A tryptophan projects from a helix beside the strands and loops that make up the rest of this binding site. It belongs to the target, a gamma-butyrobetaine hydroxylase-like N-terminal domain-containing protein from Sutterella wadsworthensis. However plausible, all structures and binding effects described here are computed, not measured.

Target sequence: MKVPVQVLVHQKTRTLELIYQNNARAVFPFEFLRVFSPSAEVQGHSPDEAVLQVGKAEVGLKGVEPVGQYALRLLYDDGHDSGVYSWDYFEKLDHERDVLWQKYLEELEKVGASRDPHDPRNAPFVTKNRPPHGGCGHA

Starting 64-residue minibinder: MILRFIFDLDDEGNTFIFDSDLDVDDEDSEEEFFYIPVEAGGKTFVFDIYIKGNRTLIITFELN

Predicted starting complex, target first:
Amino acid sequence: MKVPVQVLVHQKTRTLELIYQNNARAVFPFEFLRVFSPSAEVQGHSPDEAVLQVGKAEVGLKGVEPVGQYALRLLYDDGHDSGVYSWDYFEKLDHERDVLWQKYLEELEKVGASRDPHDPRNAPFVTKNRPPHGGCGHA
Amino acid sequence: MILRFIFDLDDEGNTFIFDSDLDVDDEDSEEEFFYIPVEAGGKTFVFDIYIKGNRTLIITFELN
């Protein structure tokens, strides 16, 4: 388990940067982390229950919460706050970044949705009437 | 273990830095709340920090 020594929250670039010993670094857009949140709200309770996240290109981060010594909970300005990202999960995301992102873009195109929060085509994919607290994964 | 949080607020190098000790200290430790306004890039960032003992429980922030 590779544990960072610094967590940089870059508000202007909307990126999270992890710095490890020996100055190795991993950089993640907030949008990427939001789209691949490990929350059951996003991943579901099984692989076929995953929920396509749309319109997240401008999502911001409004909080961080350390969880034990092994994870961060990220609080997003769209109200999503149920994702707990282990250091191992950050490693997985970093290693699989390009494949995950390309598949996400292909899925958006396939269903006619987009990353743009103002795109009216996203309306069928936006979750409505969800509780404000994001701790429950009712997809 | 100590985890350093660095909030990079604008293009001019204005930052807010907070060190979190992730070790579990004393369960009877008092809870503390800090409300810290930070000016950067013509905006006000308000950091709300909740701590129990040396362990940071949550850092939230909002833009005014």

The binder's first strand pairs with the target's backbone from Val5 to Gln11, and its fifth with target Lys62 and Val64. Each mutant is compared with its parent, the best design so far.

## I2F and I6F

With I2F and I6F, the binder is predicted to bind far less tightly. In the parent, Ile2 grazes target Val5, while Ile6 pairs with the target's backbone and rests against its Leu8. Phenyl rings may crowd this strand, but the mutant cannot be placed reliably, and neither mutation is isolated.

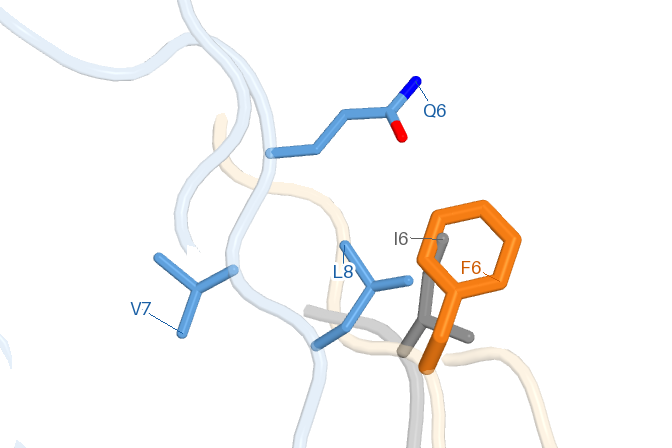
I6F beside target Gln6, Val7 and Leu8, with the old side chain gray, the new orange and target residues blue. These views use one predicted model apiece and draw its polar contacts as dashes; a bond that most other predictions lack is treated as absent in the text.

## I58F

If I58F is made, predicted binding stays about level. Binder Ile58 touches target Glu65 and Leu75, whereas phenylalanine retains only Glu65. The larger side chain apparently adds nothing, and the parent stays.

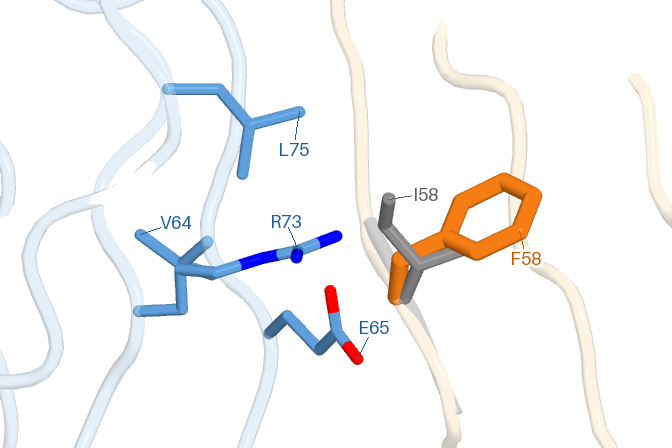
I58F with target Val64, Glu65, Arg73 and Leu75.

## I59E

The modeled complex suggests that I59E tightens binding. Binder Ile59 lies against target Val64 and hydrogen-bonds to its backbone; glutamate gives up both interactions. Meanwhile, binder Leu57 replaces Ile58 against target Glu65 and Leu75, and binder Arg55 trades its hydrogen bond to target Gly68 for a salt bridge with Glu65. The fifth strand seems to slip by a residue, perhaps sparing the new charge from burial. I59E is carried forward.

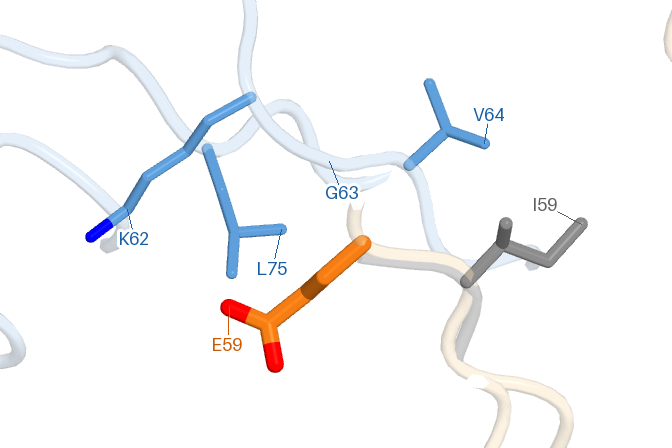
I59E with target Lys62, Gly63, Val64 and Leu75.

## L3I

L3I seems not to matter for predicted binding. Isoleucine keeps leucine's contacts with target Val7 and Trp87 but loses Pro4, Val5 and Gln6, while binder Met1 reaches target Gln69. The remaining hydrophobic contacts may suffice. The mutation is not kept.

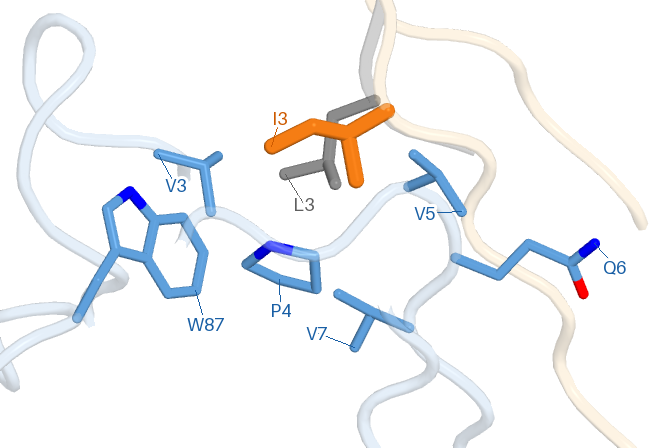
L3I among target Pro4, Val7 and Trp87.

## R4M, L9E and T56V

The R4M, L9E, T56V mutant is expected to bind far worse, and its placement is uncertain. In the parent, Arg4 pairs with target Val5 and Val7, while Leu9 and Thr56 merely brush the target. Methionine could make the same backbone bonds, so these contacts leave the loss unexplained.

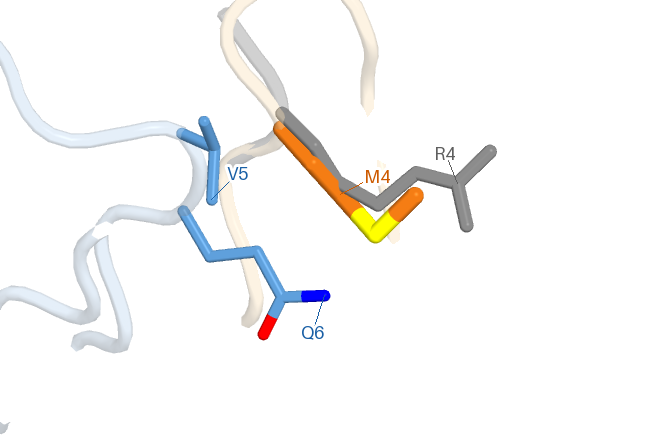
R4M beside target Val5 and Gln6.

## R4F, I6F and F7Y

R4F, I6F and F7Y give a much poorer predicted binder than the parent. Strand pairing survives, binder Phe6 adds a contact with target Gln6, and binder Tyr7 still meets target Val9. Elsewhere, binder Leu3 leaves target Pro4, and binder Ile58 no longer rests on target Val64. The added bulk may unsettle neighboring packing, though such modest changes hardly explain the drop.

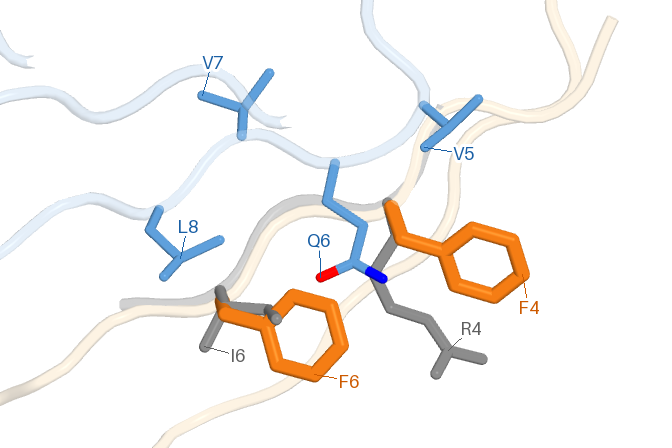
I6F and R4F along target Val5 to Leu8.

## L3M and L9K

With L3M and L9K, the modeled binder holds far less tightly. Binder Met3 keeps target Pro4, Val7 and Trp87 but loses Val5 and Gln6. Binder Lys9 settles against target Gln11, and binder Asp11 gains a salt bridge to target Lys12. However, binder Asp8 loses its hydrogen bond and packing with target His10, possibly outweighing those gains.

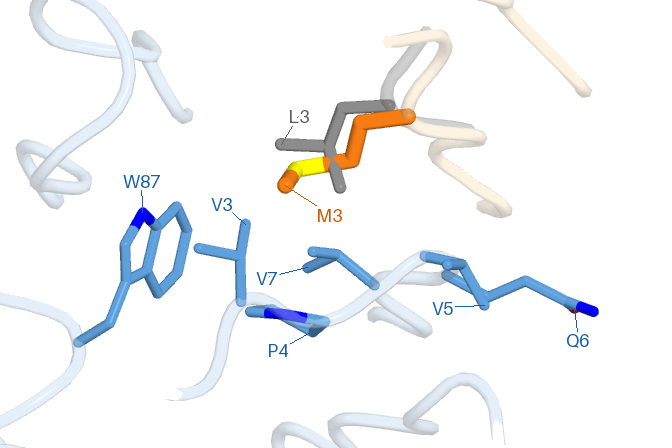
L3M among target Pro4, Val7 and Trp87.

## L3W and I6W

If L3W and I6W are made, predicted binding falls steeply, and no dependable complex emerges. The parent's Leu3 nestles beside target Trp87, and its Ile6 against target Leu8. An indole may be too bulky at either position, or both.

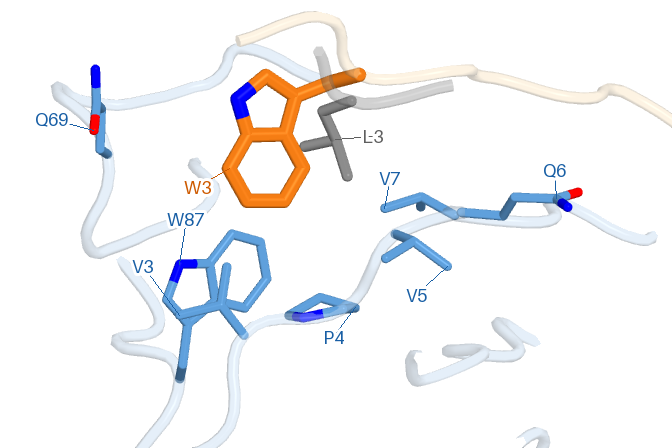
L3W with target Val7, Gln69 and Trp87.

## D23Y and L57H

The modeled complex suggests that D23Y with L57H loosens binding. Binder Asp23 hydrogen-bonds to target Gln69, whereas tyrosine only leans on it. Binder His57 keeps target Leu75 but loses Glu65, which also loses its salt bridge to binder Arg55. A new bridge from binder Glu59 to target Lys62 apparently fails to compensate.

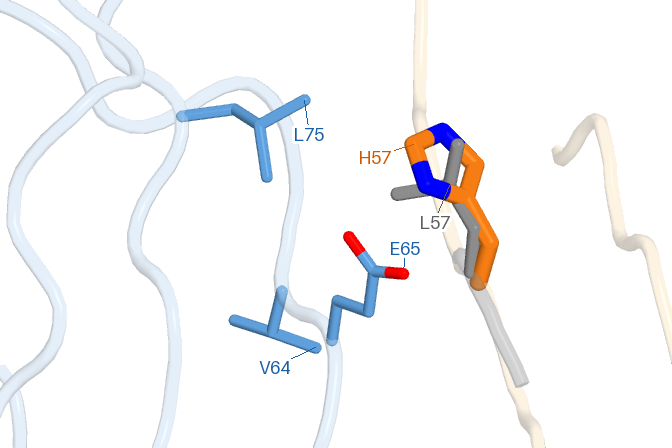
L57H with target Val64, Glu65 and Leu75.

## F7M, D11E and L22H

F7M, D11E and L22H together seem to hurt predicted binding badly. In the parent, Phe7 covers target Val9, Asp11 skims target Lys12, and Leu22 lies against target Pro66 and Gln69. Losing the ring or making position 22 polar could weaken these patches, but the new contacts are uncertain.

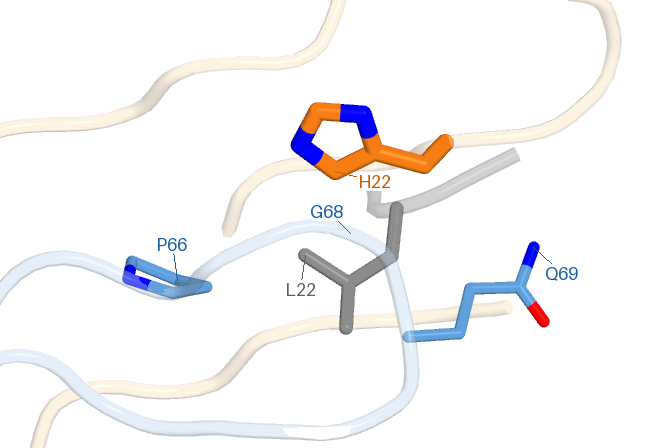
L22H, overlaid on the parent's pose, near target Pro66, Gly68 and Gln69.

## D8F, L22V and T56N

The D8F, L22V, T56N mutant is predicted to bind far worse and has no trustworthy placement. Phenylalanine lacks the carboxylate that binder Asp8 offers target His10, and valine may fall short of target Pro66 and Gln69. Binder Thr56 makes only glancing contact, though its replacement could also contribute.

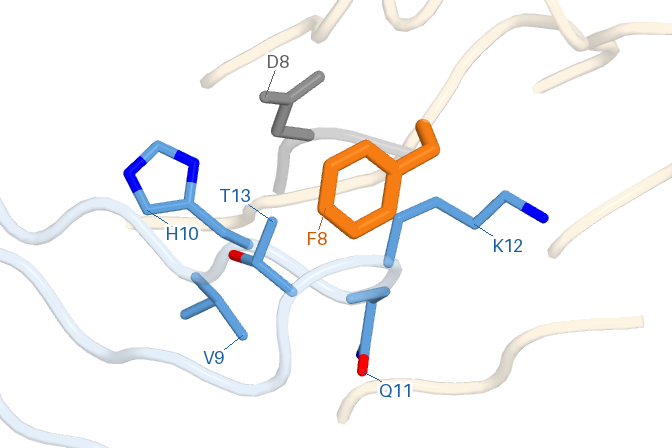
D8F, overlaid on the parent's pose, near target Val9, His10 and Gln11.

## T56V and T60V

T56V and T60V yield a better predicted binder than the parent. The contacts are unchanged: binder position 56 grazes target Val64, Glu65 and Pro66, and position 60 pairs with and rests against target Lys62. Valine replaces threonine's hydroxyl with a methyl, which may stabilize the strand or ease burial. Both mutations are carried forward, their contributions unseparated.

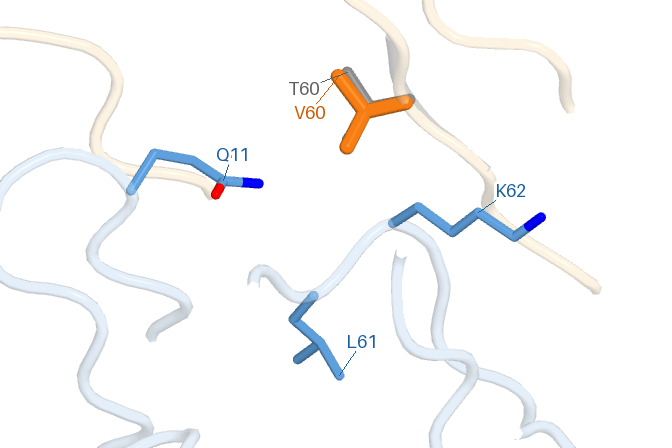
T60V with target Gln11, Leu61 and Lys62.

## F7D and D11K

With F7D and D11K, computed binding is far weaker, and the complex is poorly defined. Aspartate would put a charge where binder Phe7 meets hydrophobic target Val9. Lysine could repel target Lys12, which binder Asp11 touches in the parent. Either might explain the loss.

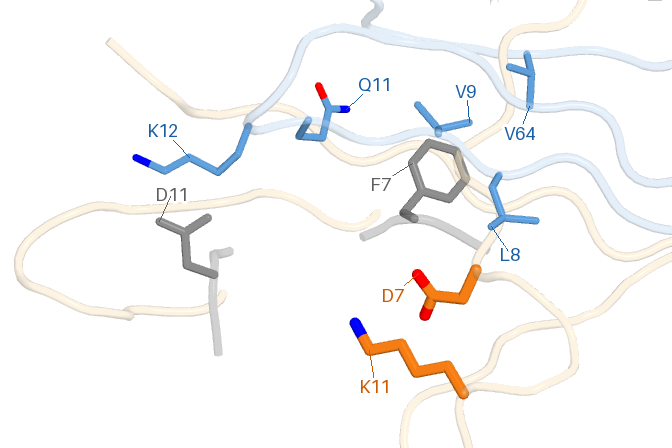
F7D and D11K, overlaid on the parent's pose, near target Val9 and Lys12.

## E30N, P37V and G41D

If E30N, P37V and G41D are made, predicted binding goes down. None of these positions steadily contacts the target in the parent. Binder Asp41 gains a salt bridge to target Lys12, while binder Glu59 leaves target Leu75. The contacts offer no clear explanation; replacing proline or glycine may strain the binder's fold.

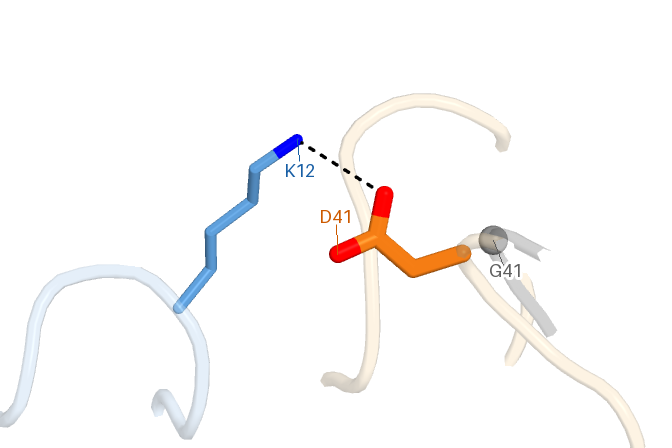
G41D beside target Lys12.

## L3V, F5I and V60E

The modeled complex suggests that L3V, F5I and V60E greatly loosen binding. Binder Val3 no longer reaches target Trp87, and binder Ile5 keeps target Val64 and Pro66 but loses Val7 and Leu72. Binder Glu60 abandons target Lys62 for a salt bridge with Lys12. The binder shifts, and its Ile58 unpairs from target Val64. Both thinner hydrophobic packing and lost strand pairing probably contribute.

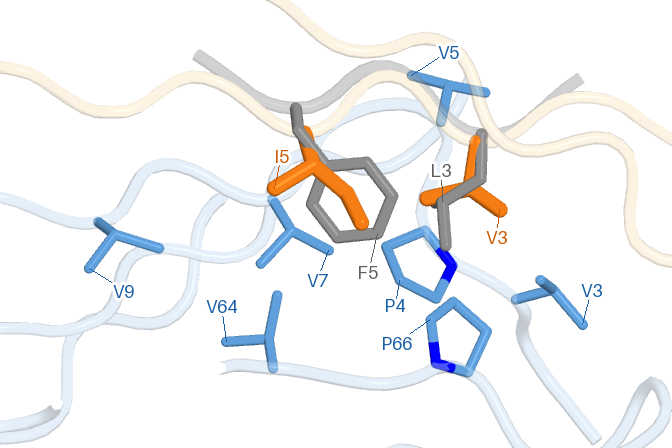
L3V and F5I with target Pro4, Val7, Val64 and Pro66.

## F18L, S20V and E59I

F18L, S20V and E59I seem to help predicted binding. Before and after, binder position 18 has no steady target contact and position 20 only skims target Pro66. Binder Ile59 touches target Leu75 more lightly than glutamate does. The gain may therefore arise within the binder's fold. The fifth strand keeps its shifted pairing, so glutamate is not needed to maintain it here. All three mutations are kept.

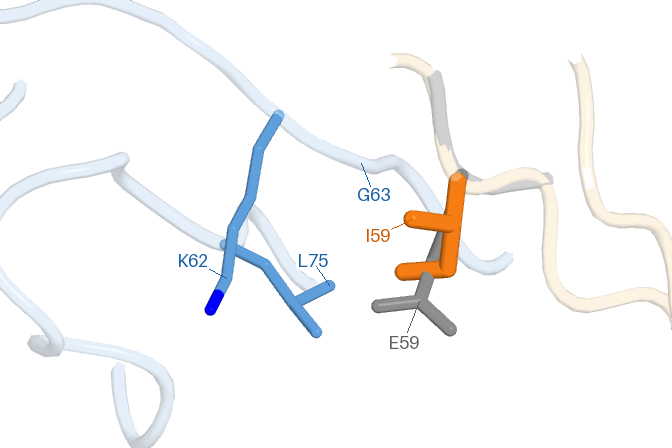
E59I with target Lys62, Gly63 and Leu75.

## What the target favors

The best design carries F18L, S20V, T56V and T60V, with isoleucine restored at position 59, and is predicted to bind far better than the start.

Final sequence: MILRFIFDLDDEGNTFILDVDLDVDDEDSEEEFFYIPVEAGGKTFVFDIYIKGNRVLIIVFELN

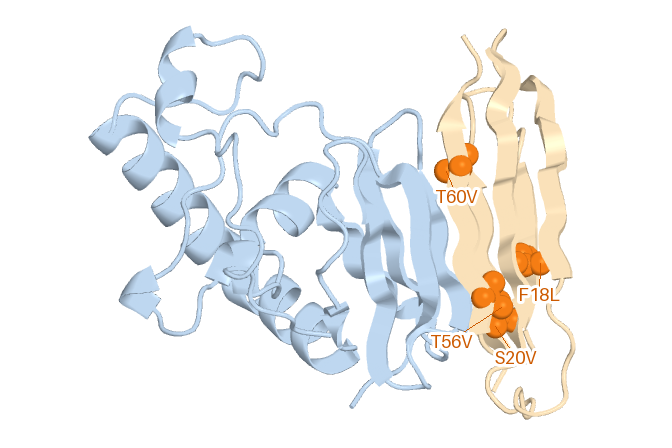
The final complex, with the target pale blue, the binder pale orange and side chains differing from the start as orange spheres.

The predictions favor backbone pairing on both sides of the site: binder positions 4, 6 and 8 along target Val5 to Gln11, and positions 58 and 60 with target Val64 and Lys62. Between them, they favor binder leucine or isoleucine at 3 against target Trp87, phenylalanine at 5 reaching target Val7 and Leu72, and phenylalanine at 7 over target Val9. Aliphatic residues suit binder positions 6, 22 and 56 to 60, while aspartates at 8, 11 and 23 suit target His10, Lys12 and Gln69, respectively.

The warnings rest on combined mutations and are therefore tentative. The predictions disfavor extra aromatic bulk in the binder's first strand, smaller side chains at 3 and 5, charge at 7, and new salt bridges that come at the expense of existing packing or hydrogen bonds.